Antibody edits against a YCII-related domain-containing protein

The target is a YCII-related domain-containing protein from Croceicoccus.

Target sequence: MFILDITYTAPTERMDELLPDHVAWLEKGRDAGRFVAWGRKVPRTGGMVFAVGVRVEIEAEAQRDPFVANGAASVTVIEFDAKFAAEGLEALRR

Starting antibody Fv, numbered sequentially along each chain: VH: QVQLVESGGGVVQPGRSLRLSCAASGFTLSSSYMHWVRQAPGKGLEWVAVMRGSTGSTDYVDSVKGRFTISRDNSKNTLYLQMNRLRAEDTAVYYCAREDAKLIEIDNFYYRGGMDVWGQGTTVTVSS VL: DIQMTQSPSSLSASVGDRVTITCRASQGISKSLGWYQQKPGKAPKRLIYAADILQSGVPSRFSGSGSGTEFTLTISSVQPEDFVTYYCLQNFGTRRTFGGGTKVEIK

Co-folded model of the target and the binder:
């Protein structure tokens, strides 16, 4: 399991311009079974994406995020070894 | 005034090719998601393909994958559908449609608006 | 792909009737559904997006409801110009899927 920890490095207006393409990237990852959850940080300073796969492939996919590819955000890929997941959250143990 | 005008339809034999055009005015193609949708005679609407915003990424309905290619020429503000190895079941009116790339945020959830502008359609007939 | 089952395929109504059309999705799609009207020989026109937001310029007798897998288009009092065909469209996935359509006919 991986967490893509995304940090905005551009103003909110620039992030809003890129948001439709960023969400399309998220949707492609969801439909491929690669992304299992995502959300915006509170306060709005970035986002997090929960992903399954192998590290090298997830790192490459993180660089394809339109936010990252356009220089509007940075991303850190955190590997998470889930020791427990509640019923209904079994995807976290992948 | 936002407008889409399709052209390039015609009557062709099975196995042949056609290229459809969709001329856009009043907006920039690369700022929108552009779709092709078809309707066979007496039948319902079928989504065919999309080309997305500034990335230009594409997707297709399975029945046309490998035969149809969606593309655009931003300098002419024109969308294309290259249709190869045409079959009788490809006979339809073909519409191009614009989907605004902007997202609608409701309760921290993002939705797309769907196809808000449509062309008049161009007819493709594939018959022996 | 997400399948959309639209019902009924046709219905008959009189002017002033309340008309209800239903779409069911093969999986949860939240509110990622639109409703479209198509007159014979014309391109479709968007009526409703995000399940329940009325397109600007569309008469208020049209309304949408639903979330998840069940969605409804309602015409509160059908007018002569409403006896045409209606389609739902899901836009949750990377691909799009129309329902099979509902022809509303005058009784």
């Amino acid at each position: 399991m991986f967490i893509l920890d995304i940090t905005y490095t551009a103003p909110t207006e620039r992030m809003d311009e890129l948001l439709p393409d960023h969400v399309a990237w998220l949707e492609k990852g969801r439909d491929a079974g690669r992304f299992v959850a995502w959300g915006r940080k509170v306060p709005r300073t970035g986002g997090m994406v929960f992903a399954v796969g192998v590290r090298v492939e997830i790192e490459a996919e993180a660089q394809r995020d339109p936010f990252v590819a356009n220089g509007a955000a940075s991303v850190t890929v955190i590997e998470f070894d889930a020791k427990f997941a509640a019923e209904g959250l079994e995807a976290l143990r992948r | 005034q936002v407008q889409l005008v399709e052209s390039g339809g015609g009557v062709v034999q099975p196995g042949r090719s056609l290229r459809l055009s969709c001329a856009a005015s009043g907006f920039t193609l690369s700022s929108s998601y552009m779709h092709w949708v078809r309707q066979a005679p007496g039948k319902g609407l079928e989504w065919v393909a999309v080309m997305r915003g500034s990335t230009g990424s594409t997707d297709y309905v399975d029945s046309v994958k490998g035969r149809f290619t969606i593309s655009r020429d931003n300098s002419k503000n024109t969308l294309y559908l290259q249709m190869n190895r045409l079959r009788a079941e490809d006979t339809a009116v073909y519409y191009c449609a614009r989907e605004d790339a902007k997202l609608i945020e409701i309760d921290n959830f993002y939705y797309r608006g769907g196809m808000d502008v449509w062309g008049q359609g161009t007819t493709v007939t594939v018959s022996s | 792909d997400i399948q959309m089952t639209q019902s009924p395929s046709s219905l008959s109504a009189s002017v002033g009737d309340r008309v209800t059309i239903t779409c069911r999705a093969s999986q949860g799609i939240s509110k990622s559904l639109g409703w479209y009207q198509q007159k014979p020989g014309k391109a479709p026109k968007r009526l409703i997006y995000a399940a329940d937001i009325l397109q600007s310029g569309v008469p208020s007798r049209f309304s949408g409801s639903g979330s998840g897998t069940e969605f409804t288009l309602t015409i509160s009092s059908v007018q002569p110009e409403d006896f045409v065909t209606y389609y739902c469209l899901q836009n949750f996935g990377t691909r799009r899927t129309f329902g099979g359509g509902t022809k509303v006919e005058i009784k």

Every structure and outcome here is a prediction, and none is a measurement.

The first mutant is VH Y33→K, in CDR-H1. The starting design has no reliable pose on the target, so we cannot say what the tyrosine touches. If the binder is given this edit, it is predicted to bind worse. The mutant has no dependable pose either, so contacts offer no explanation.

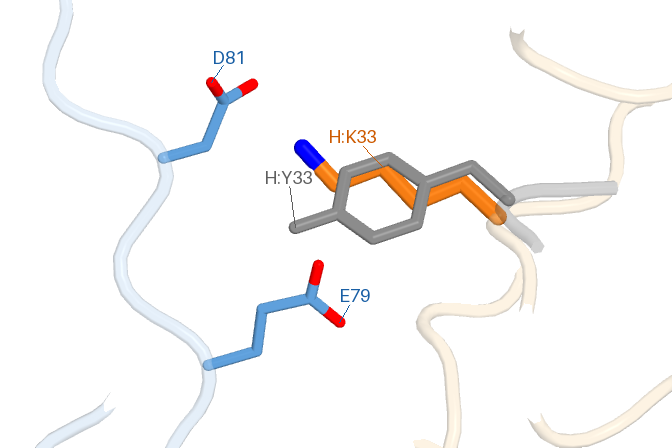
VH Y33→K near target E79 and D81, with the old binder laid onto the new pose, the old side chain gray, the new one orange and target residues blue. Here and below, any dashes link polar atoms that lie close in one sampled model; the description keeps to bonds found in a majority of the models.

VH Y33→D replaces the same unplaced tyrosine with an acid. Under this edit, predicted affinity goes down, and the pose stays uncertain. Since both charges lose here, the aromatic ring itself may matter.

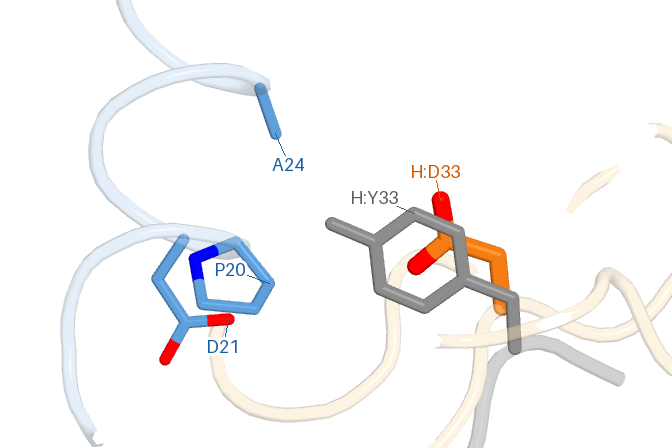
VH Y33→D, with target P20, D21 and A24.

VL G93→P changes a CDR-L3 glycine whose contacts are unknown. Against the running best, still the starting design, it loses on predicted binding. No trustworthy pose emerges. Proline restricts the backbone and removes its amide hydrogen, which this loop may tolerate poorly.

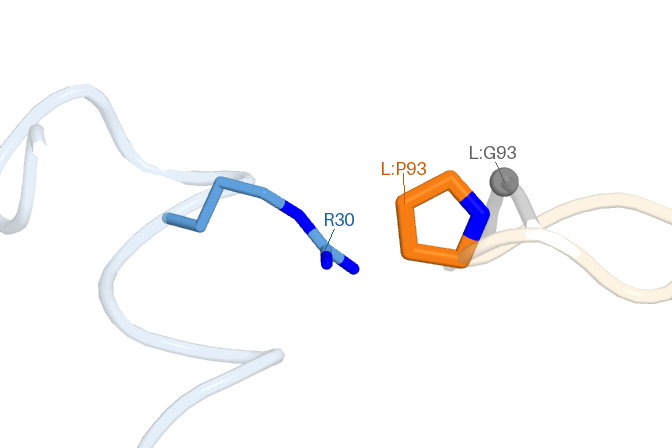
VL G93→P near target R30, with the old binder laid onto the new pose.

VH S57→K puts a long, positive side chain in CDR-H2, replacing a serine with no established partner. Compared with the running best, this mutant is predicted to bind more weakly. Its placement is unresolved, so we cannot tell whether size or charge is responsible.

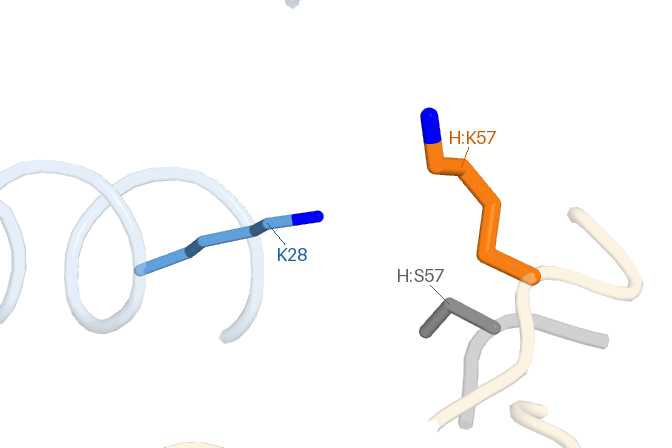
VH S57→K, with target K28.

VL T94→E adds a negative charge to CDR-L3, at a threonine we cannot yet place against the target. In this mutant, the modelled interaction is disfavoured. The glutamate cannot be placed reliably either, which leaves the cause open.

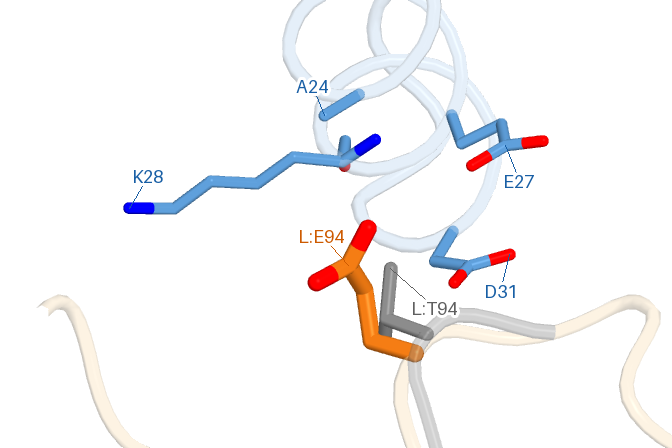
VL T94→E, with target A24, E27, K28 and D31.

VH R112→E reverses a charge in CDR-H3, where the arginine's partners are uncertain. After this edit, the binder is expected to bind more loosely. The complex remains too ill-defined to show why.

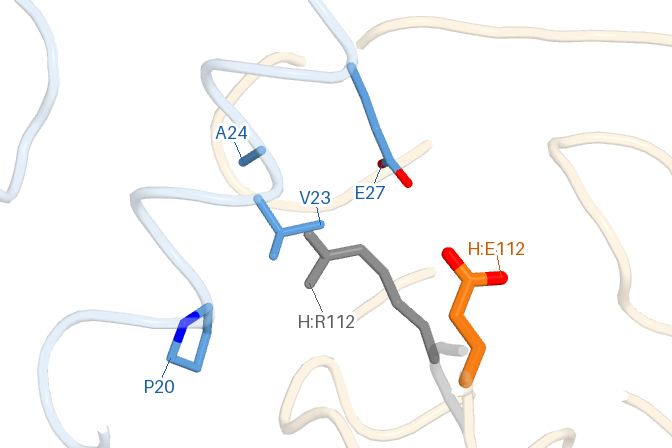
VH R112→E, with target P20, V23, A24 and E27.

VH R112→T exchanges that same arginine for a small, neutral residue. Given this edit, the binder is predicted to bind worse, again without a settled pose. Glutamate and threonine are both shorter than arginine, so the position may need a large side chain.

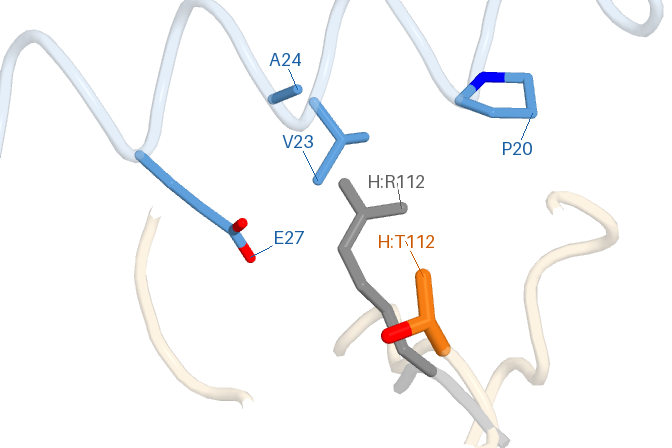
VH R112→T, with target P20, V23, A24 and E27.

VH S57→P returns to the CDR-H2 serine, whose contacts are still unknown. Under this edit, computed affinity falls. There is no credible pose to interpret, although proline may constrain the loop unhelpfully.

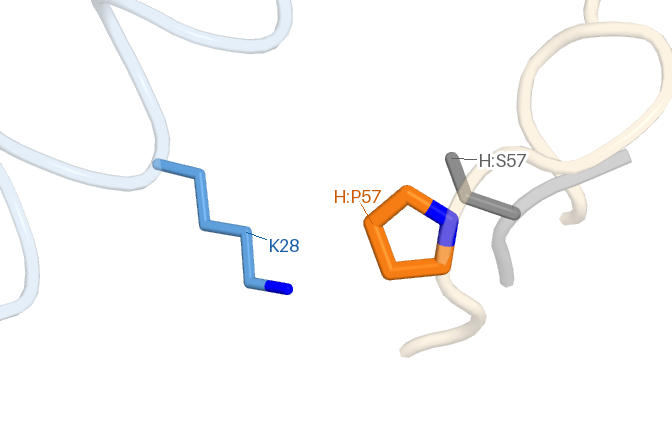
VH S57→P, with target K28.

VH S57→D gives that unplaced serine's position a short acidic side chain. Against the running best, it wins on predicted binding by a large margin, and it is carried forward. A pose can now be read, with VH D57 just grazing target K28. So light a contact does not fully explain so large a gain. Attraction between opposite charges is a reasonable inference, however, and it fits the losses with lysine, which would repel K28, and proline, which offers no charge.

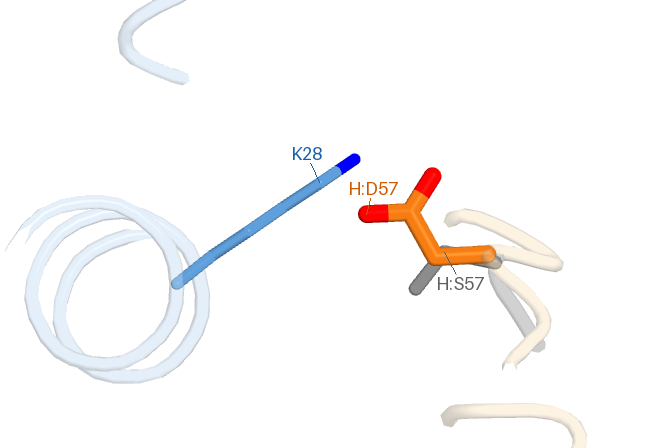
VH S57→D, with target K28.

VH R52→Y, also in CDR-H2, replaces an arginine that makes no consistent contact with the target in the new running best. The mutant and the running best are predicted to bind about equally, so the arginine stays. The tyrosine only brushes target K28, and apparently little is given up or gained.

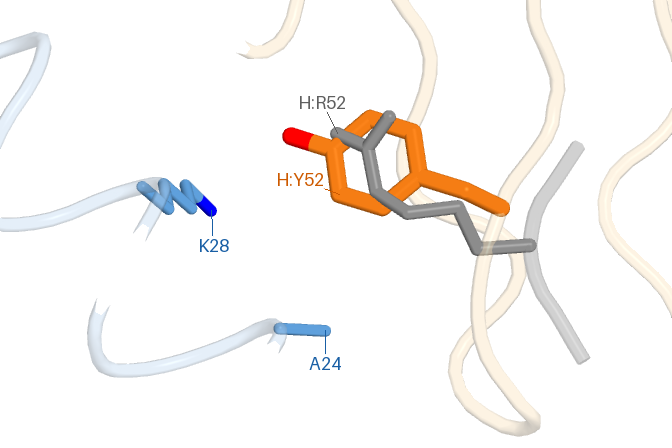
VH R52→Y, with target A24 and K28.

VH R112→W replaces an arginine that now forms a salt bridge with target E27 and a hydrogen bond to the backbone of target P20. In this mutant, the predicted interaction is favoured, and the edit joins VH S57→D in the running best. The tryptophan lies against P20, V23, A24 and E27 on the target's helix and hydrogen-bonds to E27. Its broad ring probably covers this largely nonpolar patch well enough to outweigh the lost salt bridge, while keeping a hydrogen-bond donor. Glutamate and threonine, tried on the starting design, offer no comparable surface.

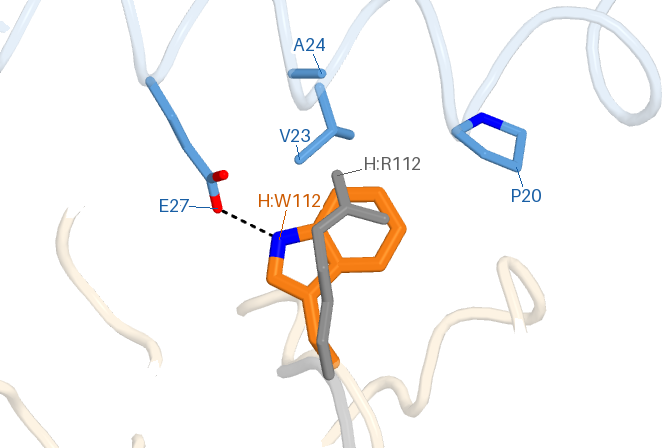
VH R112→W, with target P20, V23, A24 and E27.

VH Y33→K is now tried on this running best, where the tyrosine rests against target A24 and hydrogen-bonds to the backbone of target P20. After the edit, the binder is predicted to bind more loosely. The lysine finds no lasting contact. Tyrosine probably suits the site because its rigid ring both covers a small nonpolar residue and holds a hydroxyl within reach of the backbone, a combination that neither lysine nor aspartate supplies.

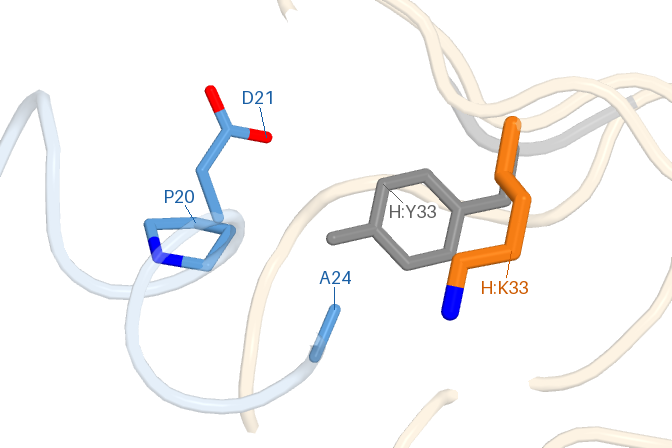
VH Y33→K, with target P20, D21 and A24.

VH S54→G removes a CDR-H2 side chain that hydrogen-bonds to target D21. With this edit, the binder is expected to bind about as well as before, and the serine is retained. Glycine makes only glancing contact with D21. The hydrogen bond seems to be worth little, perhaps because water can satisfy the same groups.

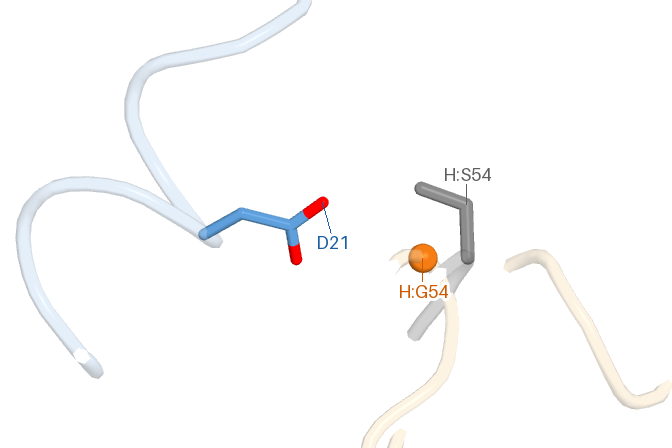
VH S54→G, with target D21.

VL G93→S adds a small polar side chain where glycine only skims target R30 and D31. Under this edit, predicted affinity goes up, and the mutant becomes the running best. The serine hydrogen-bonds to D31, while elsewhere VH T55 loses its packing against target D21 and VL T94 its packing against target E27. The new bond plausibly outweighs those losses. Unlike proline, serine can donate a hydrogen bond to a carboxylate and leaves the loop fairly flexible.

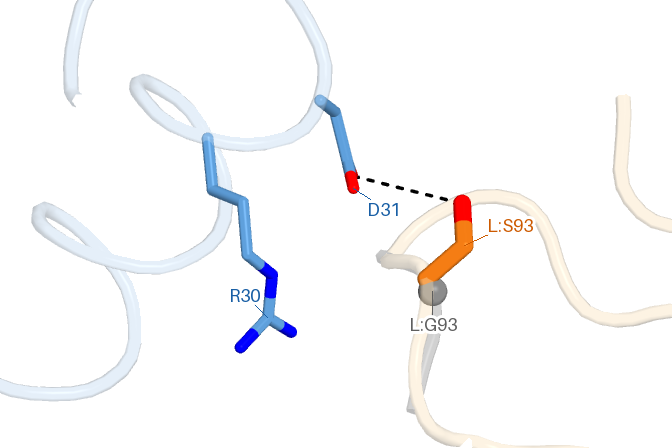
VL G93→S, with target R30 and D31.

VL T94→D changes the neighbouring threonine, which hydrogen-bonds to target D31 through both its backbone and its side chain. Against the running best, it loses on computed binding by a wide margin. The aspartate scarcely reaches D31. The disturbance also extends to VH R52, which loses the salt bridge to target D21 that it has by now acquired and sits near the like-charged target K28. Replacing a donor with an acid beside D31 probably causes repulsion and shifts the binder, and the same charge conflict could account for the earlier loss with glutamate.

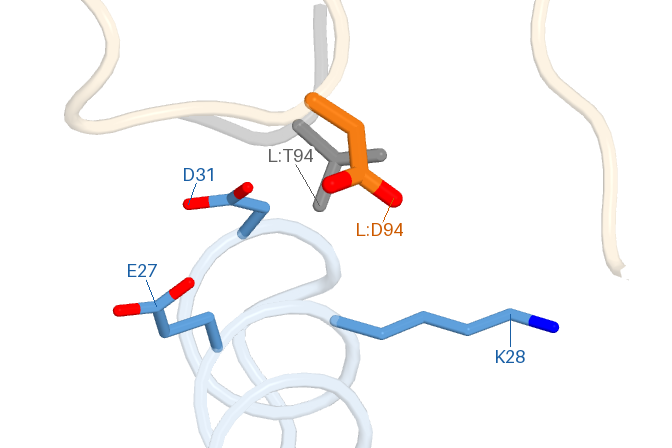
VL T94→D, with target E27, K28 and D31.

VH S54→T adds a methyl group to the serine that hydrogen-bonds to target D21. The mutant and the running best are expected to bind much the same, so the edit is not kept. Threonine preserves the bond, and VH T55 regains close contact with D21. With glycine also tying, this position appears tolerant of different small residues.

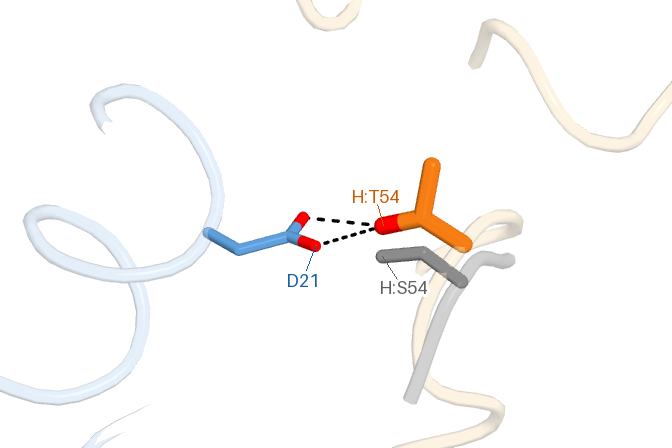
VH S54→T, with target D21.

VH Y110→R replaces a CDR-H3 tyrosine that sits against target L19 and V23 and hydrogen-bonds to R40, on a target strand. In this mutant, the modelled interaction is strongly disfavoured. The arginine still lies against L19, but it loses V23 and the hydrogen bond, and it brings a positive charge close to R40. Poorer nonpolar coverage and repulsion probably add together, though this mutant cannot separate them.

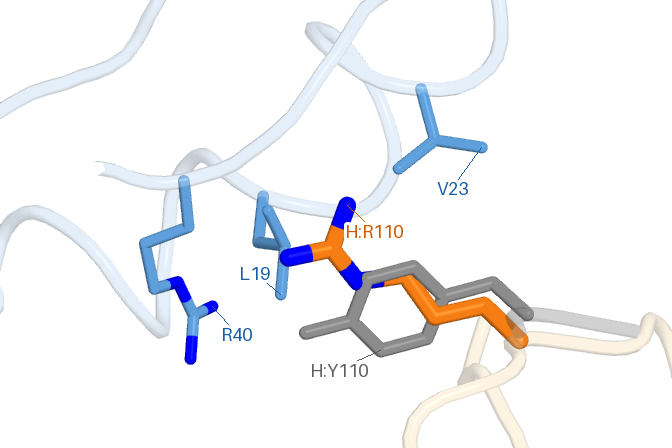
VH Y110→R, with target L19, V23 and R40.

VH T55→V swaps a hydroxyl for a methyl group at a CDR-H2 residue that has only slight contact with target D21. After this edit, the binder is expected to bind more loosely. Valine's contact with D21 is equally slight, but VH R52 trades its salt bridge with D21 for a hydrogen bond to the backbone of target A24. The cost may therefore be indirect, with the threonine hydroxyl helping to maintain the polar arrangement around D21.

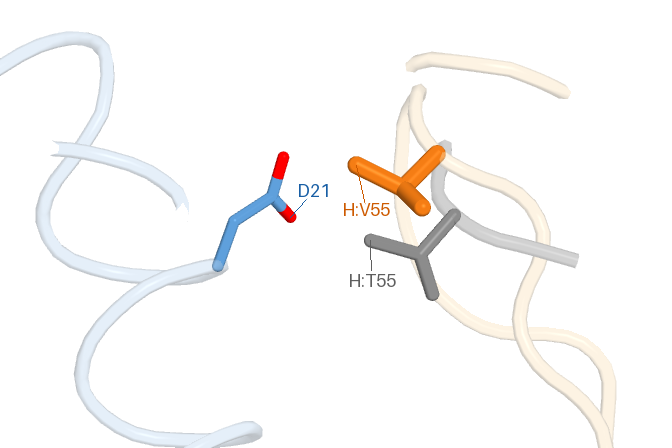
VH T55→V, with target D21.

The best design overall is VH S57→D + VH R112→W + VL G93→S. It is predicted to bind far better than the starting design, and its interface is modelled with confidence.

Final sequences: VH: QVQLVESGGGVVQPGRSLRLSCAASGFTLSSSYMHWVRQAPGKGLEWVAVMRGSTGDTDYVDSVKGRFTISRDNSKNTLYLQMNRLRAEDTAVYYCAREDAKLIEIDNFYYWGGMDVWGQGTTVTVSS VL: DIQMTQSPSSLSASVGDRVTITCRASQGISKSLGWYQQKPGKAPKRLIYAADILQSGVPSRFSGSGSGTEFTLTISSVQPEDFVTYYCLQNFSTRRTFGGGTKVEIK

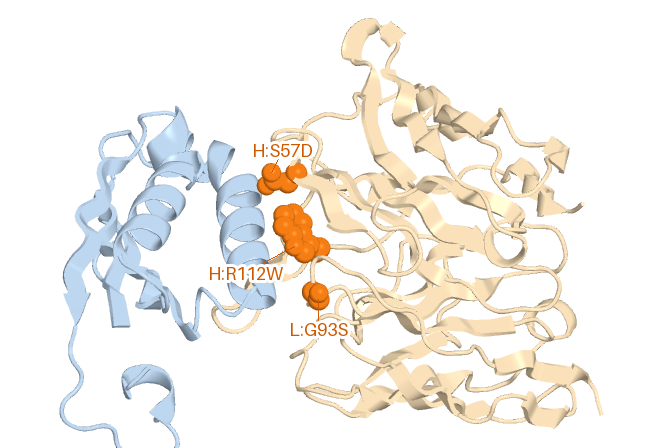
The whole final complex, with the target pale blue, the binder pale orange and the side chains that differ from the start as orange spheres.

The predictions favour a binder that covers the target's helical surface from L19 to D31 and reaches R40 on a strand. The nonpolar patch of L19, P20, V23 and A24 is best met by large, mostly aromatic side chains from CDR-H3. Tryptophan at VH 112 and tyrosine at VH 110 combine packing with hydrogen bonds, to target E27 and R40 respectively. VH L103 also lies against L19, P20 and V23, though no edit tests it. Tyrosine at VH 33 is worth keeping, since charged replacements lose, even though it is not among the main contacts of the final model.

Around that patch, the predictions favour polar groups matched to the target's charges. Aspartate at VH 57 forms a salt bridge with target K28 in the final model. VH R52 pairs with target D21, a bridge that disappears in two losing mutants, although tyrosine ties at this position before the bridge has formed. Threonine is preferred to valine at VH 55, while VH 54 accepts serine, glycine or threonine. In CDR-L3, small hydroxyl-bearing residues at VL 93 and 94 suit target D31, and the untested VL F92 rests against target R30 and hydrogen-bonds to it through its own backbone.

The predictions argue most strongly against like charges facing each other, as with an acid at VL 94 beside target D31 or arginine at VH 110 beside target R40. On the weaker evidence of mutants without reliable poses, they also discourage lysine at VH 57, proline at VH 57 or VL 93, and shorter polar side chains at VH 112.